The starting design is a 74-residue, three-helix minibinder against a DUF2153 domain-containing protein from a Candidatus Bathyarchaeota archaeon. Nothing here was made or tested in a lab, so all structures and binding effects are predictions.

Target: MWDLMTFYRYVDYLLKERKNLEEKLKTMSKAEMIRFGRQLIATYQQSLKGFDEWFTNYGIMEKMEPELVRDIVLNLMNIGFELLRYDRDVTMMWLEREQKELKRKKEEEERKRQTSII

Starting binder: MSKKEKARKEKAERKIKEIEKLFERIKKMENKEFAKKLVQLLAPAFTVGAFILLDNEDAEKVLKIIIDAKKSLS

The two are predicted to dock like this:
């Protein structure tokens, strides 16, 4: 459970990471990218785990209007879907970077072979 | 501002308003201690959501909504 100070610190961390994300993806290793995505997933899972425990142990329907429960669940589901899309998009950007680098290396090797034959 | 950027900004404003209304409903709950715990429970997911869906300016608006809800219920 987050106190207010922990919340502010995490917010600042995420916003700073966002500002530099595109430049970081140019140099970020696969392992670093996986770790960052896992941090986002772990943060999101804190809410899911807490909400699951409430559903299981507290009779949440007795304490909340059904419409409010529905709206919360729909928001959590939407965030989860967007998190998966975000993870896919970052992965695709990384793969595109690798394909461009492999193409550049192939073209450089071909030029070297052509100039050495004469 | 491009048409695409304007459309994205309008979508972001709509999402922020939706989130604001949700937290206002939580703040209006009779059981204020339950409402406070609910805000604390939802804060991690909505923080991630704000980060991945919104630019920094709009994400800060969502985070302010969450903070104000926690303060209002304390």
């Amino acid at each position: 459970m987050w106190d207010l100070m922990t919340f502010y610190r995490y917010v600042d961390y995420l916003l700073k990471e966002r500002k530099n994300l595109e430049e970081k993806l140019k140099t970020m290793s696969k392992a670093e990218m996986i770790r960052f995505g896992r941090q986002l997933i772990a943060t999101y899972q804190q809410s899911l785990k807490g909400f699951d425990e409430w559903f299981t142990n507290y009779g949440i329907m007795e304490k909340m209007e059904p419409e409010l429960v529905r709206d919360i669940v729909l928001n959590l589901m939407n965030i989860g879907f967007e998190l998966l899309r975000y993870d896919r998009d970052v992965t695709m950007m990384w793969l595109e970077r690798e394909q461009k680098e492999l193409k550049r290396k192939k073209e450089e090797e071909e030029r070297k072979r052509q100039t050495s034959i004469i | 501002m491009s048409k695409k950027e304007k459309a994205r900004k309008e979508k972001a404003e709509r999402k922020i308003k939706e989130i604001e209304k949700l937290f206002e409903r939580i703040k209006k709950m009779e059981n204020k201690e339950f409402a406070k715990k609910l805000v604390q429970l939802l804060a991690p997911a909505f923080t991630v959501g704000a980060f991945i869906l919104l630019d920094n300016e709009d994400a800060e608006k969502v985070l302010k909504i969450i903070i104000d809800a926690k303060k209002s219920l304390s």

The binder's helix 2 makes most of the contact, running along a largely hydrophobic surface from target Trp54 to target Arg18 and Tyr86. Helix 1 rests against target Leu68 and Ile72, and helix 3 against target Phe7 and Val11. Each round applies script-chosen swaps to the parent, meaning the best design so far. Residues are the binder's unless labelled as the target's.

## Round 1

Leu22Arg replaces a helix 1 leucine that leans on target Ile72, and Leu54Phe changes a loop residue whose backbone hydrogen-bonds to target Arg18. The variant is predicted to engage the target less strongly than the parent, which stays. Phe54 keeps the backbone bond. Arg22 bonds to target Asn75 but leaves target Ile72, and Arg25 loses its salt bridge to target Asp71, probably a poor trade.

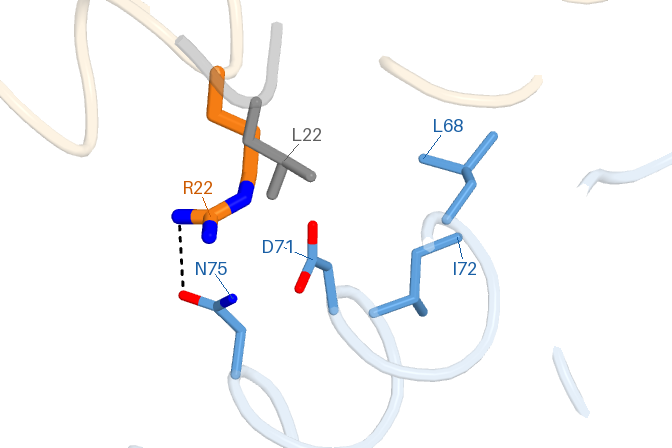
Leu22Arg near target Ile72 and Asn75, with the old side chain gray, the new one orange and target residues blue. In every panel, a dashed line is a polar contact in that particular model; only those that persist from model to model count as bonds in the text.

## Round 2

Leu41Lys and Ile52Val alter helix 2 contacts with target Gly50, Phe51 and Trp54 and with target Glu82, Leu83 and Tyr86, respectively. Ile67Leu sits against target Phe7 and Tyr8. The set seems inconsequential for predicted binding and is dropped. Only the contacts with target Phe51 and Glu82 go, and lysine's hydrocarbon stem may partly stand in for leucine.

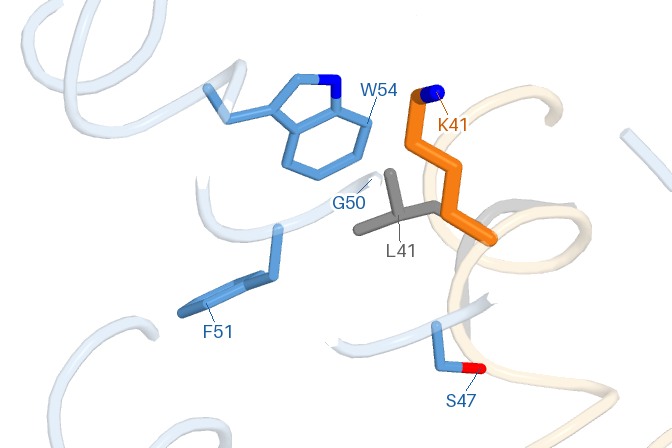
Leu41Lys beside target Gly50, Phe51 and Trp54.

## Round 3

The swaps are Ile26Glu (on target Leu68), Val48Lys (on target Thr43 and Leu83), Phe51Tyr (among target Leu14, Arg18, Phe36 and Leu40) and Lys71Asp (grazing target Leu4). With these in the parent, predicted binding declines sharply, and they are discarded. No reliable bound structure emerges. Putting charges into hydrophobic contacts at 26 and 48 is a plausible cause.

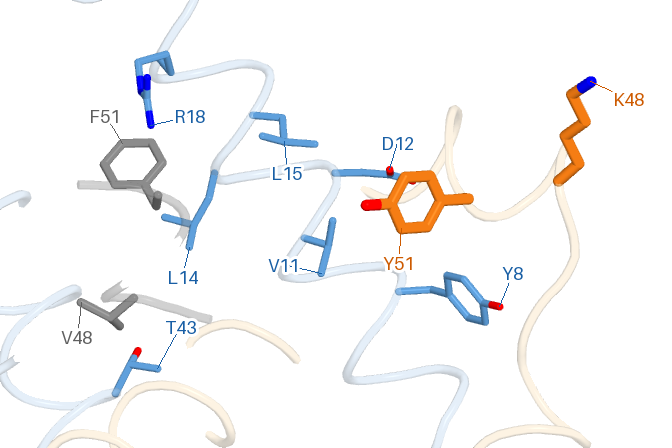
Phe51Tyr and Val48Lys laid onto the parent's pose, near target Leu14, Arg18 and Thr43.

## Round 4

Leu41Pro hits a residue whose backbone bonds to target Ser47, Ile52Ser the contact with target Leu83 and Tyr86, and Asn56Leu a helix 3 residue against target Arg18. Here modelled binding gets much worse, so the parent stands. Again the binder finds no dependable placement. Proline may distort helix 2, while serine offers little hydrophobic surface.

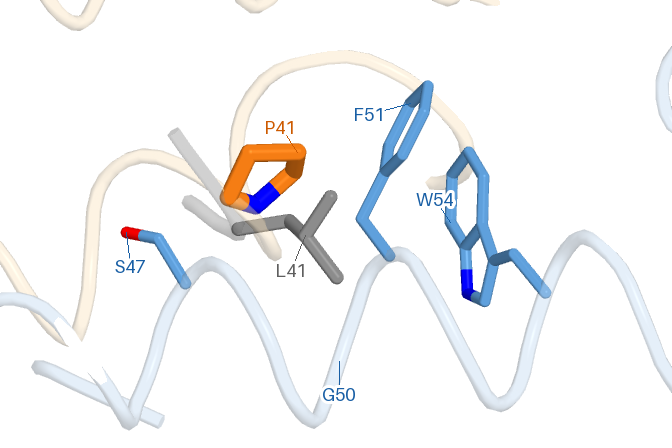
Leu41Pro laid onto the parent's pose, beside target Ser47 and Trp54.

## Round 5

Pro44Trp changes a contact with target Trp2, Thr43 and Gln46, and Phe51Met the ring beside target Leu14. With them come Glu18Val, which has no steady partner, and Asp55Phe, which brushes target Arg18. Predicted affinity falls steeply, and none is kept. Trp44 adds target Met1 and Ser47, and Phe55 reaches target Leu25 and Tyr86. However, Met51 loses target Arg18, and Leu42 leaves target Ile72 and Leu76, suggesting that the new bulk unseats helix 2.

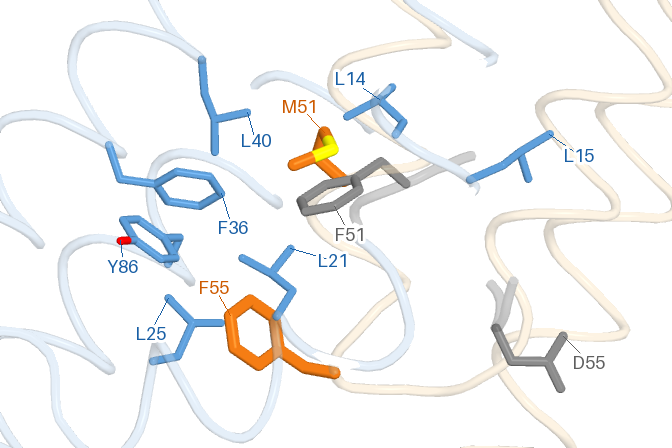
Phe51Met and Asp55Phe among target Leu14, Leu25, Phe36 and Tyr86.

## Round 6

Phe34His and Leu41Ile both involve helix 2 residues on target Trp54, with Phe34 also touching target Lys63 and Met64. In silico, affinity improves, and this becomes the parent. Ile41 keeps leucine's partners and adds target Met1. His34 holds only target Trp54, while Met29 settles on target Met64 and Leu68. The smaller ring may make room for that, though either swap could be responsible.

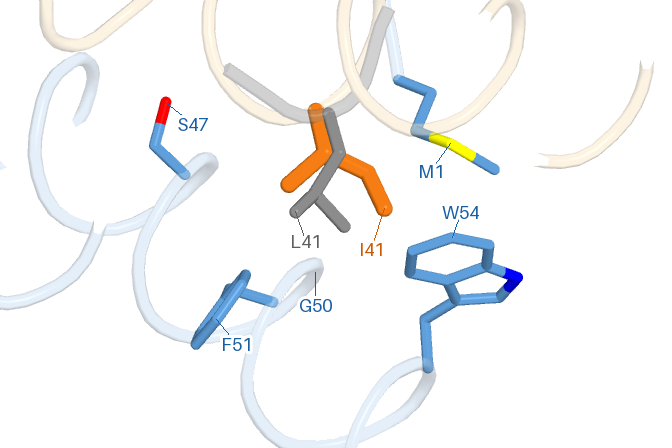
Leu41Ile among target Met1, Phe51 and Trp54.

## Round 7

Glu18Arg reverses a charge that has no steady partner, and Gln40Asn shortens a side chain skimming target Met1 and Trp2. The variant is predicted to engage the target about as strongly as the parent, and is set aside. Asn40 rests on target Met1 and Arg18 finds no lasting contact, so little changes.

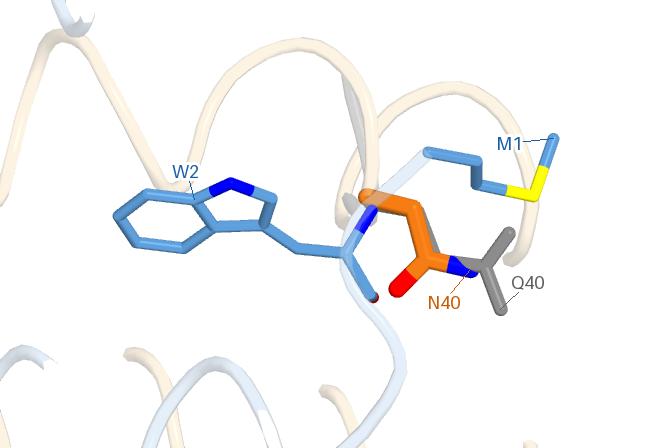
Gln40Asn beside target Met1 and Trp2.

## Round 8

Asp55Asn alters a loop residue whose backbone bonds to target Arg18. In helix 3, Ile67Ala trims the contact with target Phe7 and Tyr8, and Lys70Met replaces a lysine touching target Leu4 and Phe7 and bonding to target Trp2's backbone. The trio appears favorable to predicted binding and is carried forward. Asn55 only grazes target Arg18, and Ala67 keeps both partners. Met70 spreads over target Trp2, Asp3, Leu4 and Phe7, while Gln40 gains a backbone bond to target Trp2. A closer fit to the target's N-terminus is the likely benefit.

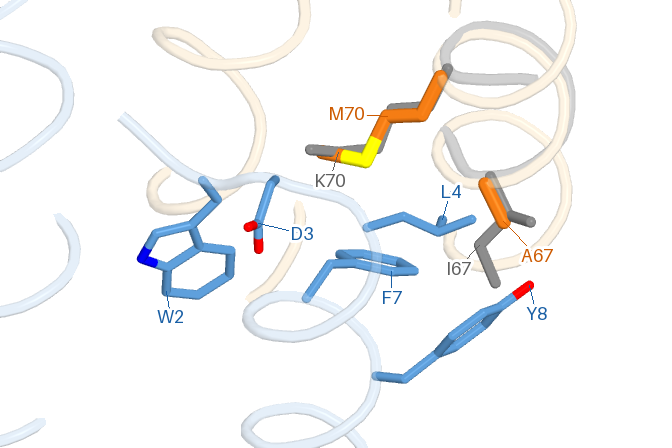
Lys70Met and Ile67Ala against target Trp2, Leu4, Phe7 and Tyr8.

## Round 9

All these swaps add bulk: Leu42Tyr (on target Ile72 and Leu76), Ala45Met (on target Tyr44), Phe51Tyr (by target Leu14) and Ile66Tyr (on target Phe7). Once they are introduced, predicted binding declines heavily, and the parent stays. Tyr42 bonds to target Asn75, Met45 reaches target Leu76 and Ile79, and Tyr51 and Tyr66 keep their partners. Yet Gln40 loses target Trp2, and Phe46 loses target Asn75, which hints at overcrowding.

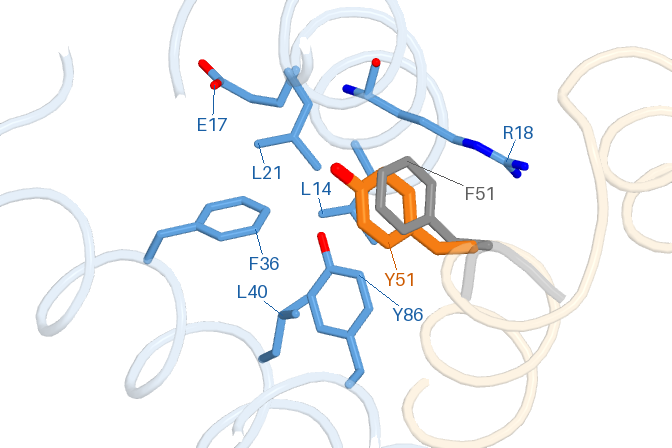
Phe51Tyr among target Leu14, Arg18, Phe36 and Leu40.

## Round 10

Ile52Val and Leu53Ser shrink the end of helix 2, where both residues touch target Glu82 and Ile52 also touches target Leu83. Computed binding stays about where it was, as does the parent. Those contacts survive and Val52 also meets target Tyr86, so valine appears sufficient.

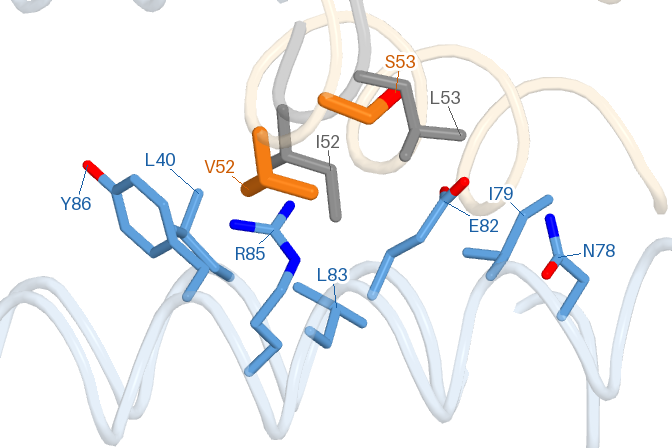
Ile52Val and Leu53Ser near target Glu82, Leu83 and Tyr86.

## Round 11

Ile41Leu (by target Met1 and Trp54) and Met70Lys (on the target's N-terminus) restore starting residues. They come with Asn56Val, at a hydrogen bond to target Arg18, and Ala67Leu, on target Phe7 and Tyr8. Predicted affinity slips, and the set is dropped. Val56 loses the hydrogen bond, Leu41 lets go of target Met1 and Phe51, and Gln40, Ala43 and Lys70 all lack contact with target Trp2. This again suggests that the N-terminus matters.

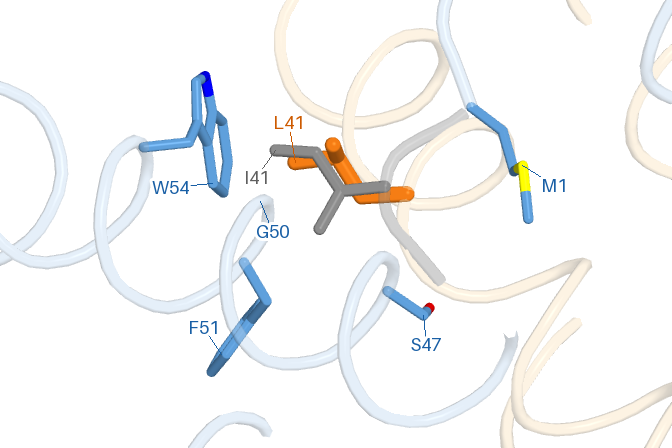
Ile41Leu beside target Met1, Phe51 and Trp54.

## Round 12

Ala45Val and Phe46Tyr sit midway along helix 2, where alanine meets target Tyr44 and Ser47 and phenylalanine meets target Asn75 and Ile79. In silico, affinity drops far below that of the parent, which is retained. Val45 adds target Leu76 and Ile79, and Tyr46 bonds to target Asn75, but Leu22, Arg25 and Ala43 lose contacts. As in round 9, position 45 may lack room, though the tyrosine could also be responsible.

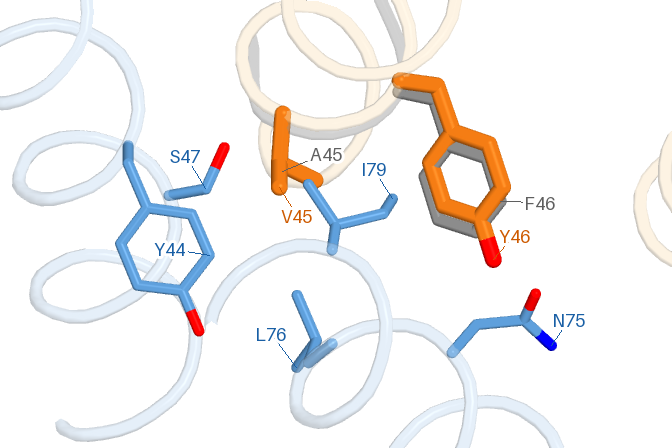
Ala45Val and Phe46Tyr near target Tyr44, Asn75 and Ile79.

## Round 13

Glu18Arg (no steady partner) and Leu53Ser (on target Glu82) return, joined by Lys37Glu (on target Met1 and Trp54) and Leu63Phe (on target Phe7 and Val11). The variant is predicted to engage the target more strongly and becomes the parent. Arg18 bonds to target Asn75, Glu37 bonds to target Trp54, and Lys15 forms a salt bridge with target Glu82. Phe63 offers leucine's partners a larger surface. The returning swaps were in neutral sets earlier, which points tentatively to Glu37 or Phe63.

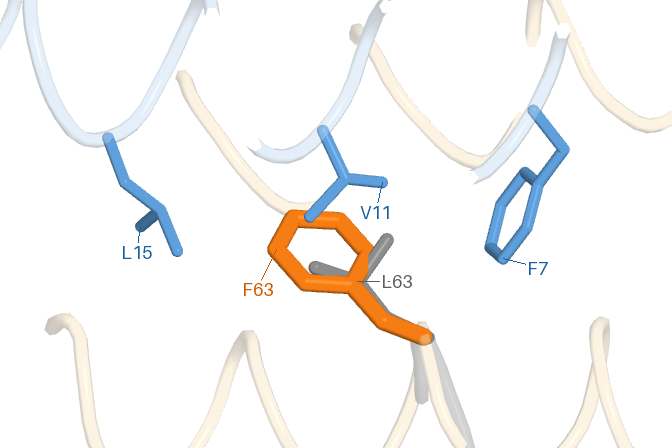
Leu63Phe beside target Phe7, Val11 and Leu15.

## Round 14

Arg25Asp changes a residue that lies on target Leu68 and pairs with target Asp71, and Leu54Phe revisits the backbone bond to target Arg18. The pair seems to make little difference to predicted binding and is not kept. Phe54 preserves the bond, but Asp25 faces a like charge. The contacts don't explain why that is tolerated.

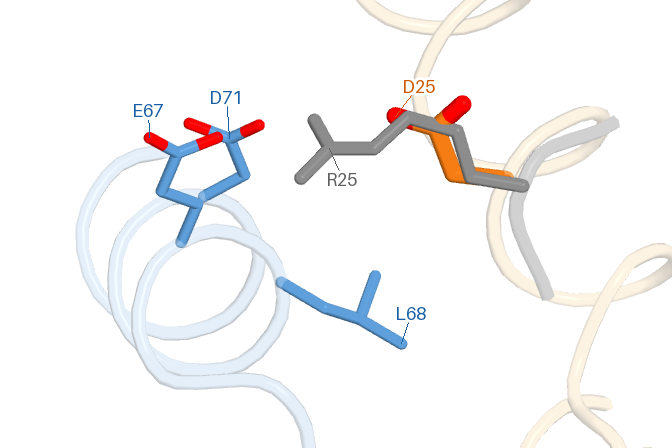
Arg25Asp near target Glu67, Leu68 and Asp71.

## Round 15

Leu22Gln replaces a contact with target Asp71 and Asn75, and Ile52Asp one with target Glu82, Leu83 and Tyr86. With both introduced, modelled binding declines sharply, so the parent stands. Neither new residue holds a steady contact, and Leu38 loses target Ile72. Aspartate probably suits neither the hydrophobic patch nor the nearby glutamate.

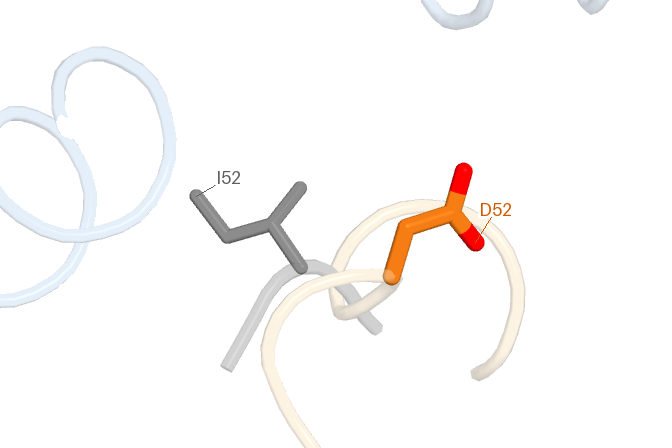
Ile52Asp, with the parent laid onto the variant's pose and no target residue near enough to draw.

## Round 16

The swaps are Met29Trp (on target Met64 and Leu68), His34Arg (on target Trp54 and Ile60) and Thr47Trp (on target Trp2 and Tyr10). This time predicted binding gets worse, and they are discarded. Trp29 leaves target Leu68, and Arg34 moves to target Tyr58. Trp47 adds target Phe7, Val11 and Leu14, but Gln40's backbone bond and Ala43's contact with target Trp2 vanish, perhaps because the large ring displaces the N-terminus.

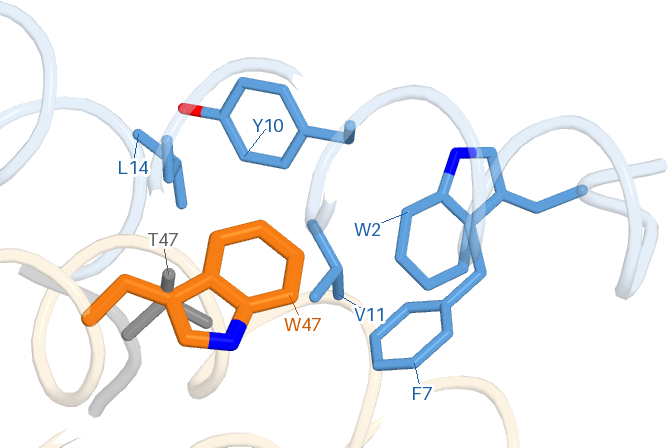
Thr47Trp among target Trp2, Phe7, Tyr10 and Leu14.

## Round 17

Leu22Trp (on target Asp71 and Asn75) and Leu38Phe (on target Phe51, Trp54 and Ile72) accompany Phe51Tyr (by target Leu14). Computed affinity slips, leaving the parent in place. All keep their partners and Phe38 adds target Met64, while Met29 loses target Leu68 and His34 loses target Ile60. Crowding or a partly buried Tyr51 hydroxyl could explain it.

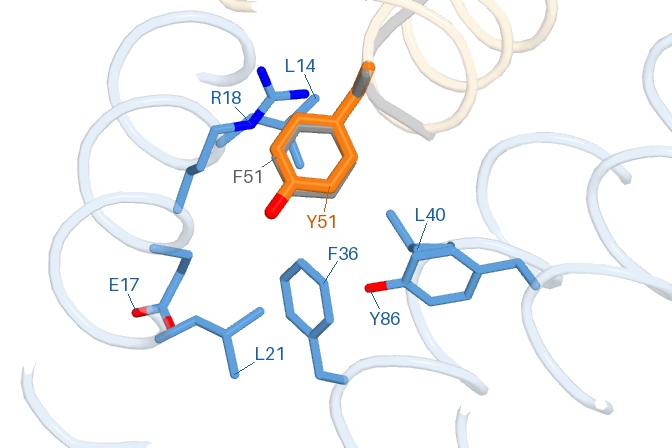
Phe51Tyr surrounded by target Leu14, Leu21, Phe36 and Leu40.

## Round 18

Gln40Gly and Met70Phe change contacts with the target's N-terminus, while Asn55Asp and Asn56Asp alter residues that graze and hydrogen-bond target Arg18, respectively. In silico, affinity is on par with the parent, which stays. Gly40 keeps the backbone bond, Phe70 keeps methionine's partners, and Asp56 forms a salt bridge with target Arg18. His34 and Glu37 lose target Trp54, possibly offsetting any gain.

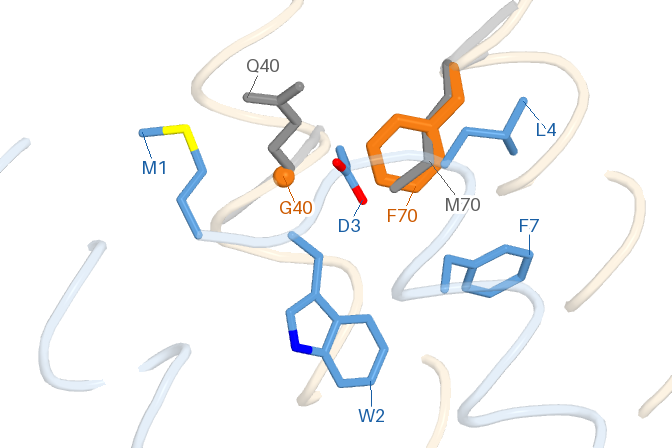
Met70Phe and Gln40Gly near target Met1, Trp2 and Phe7.

## Round 19

Ala43Asn (on target Trp2) comes with three swaps that remove rings: Phe46Met (on target Asn75 and Ile79), Phe51Asn (by target Leu14) and Phe63Leu (on target Phe7 and Val11). The variant is predicted to engage the target far less strongly and is dropped. Met46 keeps its partners, but Asn43 loses target Trp2 and Leu63 loses target Phe7. Asn51 retains only its backbone bond to target Arg18, and the vacated hydrophobic pocket is probably the main cost.

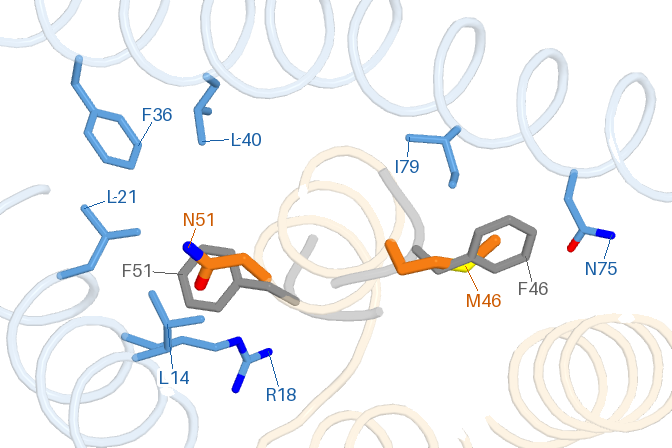
Phe51Asn and Phe46Met near target Leu14, Phe36, Leu40 and Ile79.

## What this target wants

The best design comes from round 13 and carries the swaps of rounds 6, 8 and 13. It is predicted to bind far better than the start, with a confidently modelled interface.

Final binder: MSKKEKARKEKAERKIKRIEKLFERIKKMENKEHAKELVQILAPAFTVGAFISLNNEDAEKVFKIIADAMKSLS

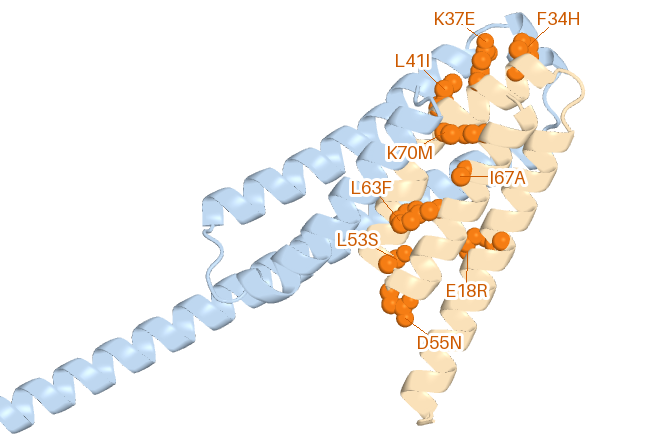
The final complex, with the target pale blue, the binder pale orange and side chains changed from the start as orange spheres.

The predictions favor a hydrophobic helix 2 of closely matched sizes, although every round combined swaps, so single-residue preferences are inferences. That means Leu38, Ile41, Leu42 and Phe46 along the face bearing target Trp54, Ile72 and Ile79, a small Ala45, a nonpolar Val48, Phe51 in the pocket of target Leu14, Phe36 and Leu40, and isoleucine or valine at 52.

On the flanks, they favor leucine at 22, Phe63 on target Phe7 and Val11, and methionine or phenylalanine at 70, with Gln40's backbone and Ala43 holding target Trp2. Polar residues fit at the edges, such as His34 and Glu37 by target Trp54 and asparagine or aspartate at 56.

They weigh against charge at 48, polar residues at 51 or 52, proline at 41, and extra bulk at 44, 45 or 47, where new contacts came with losses elsewhere.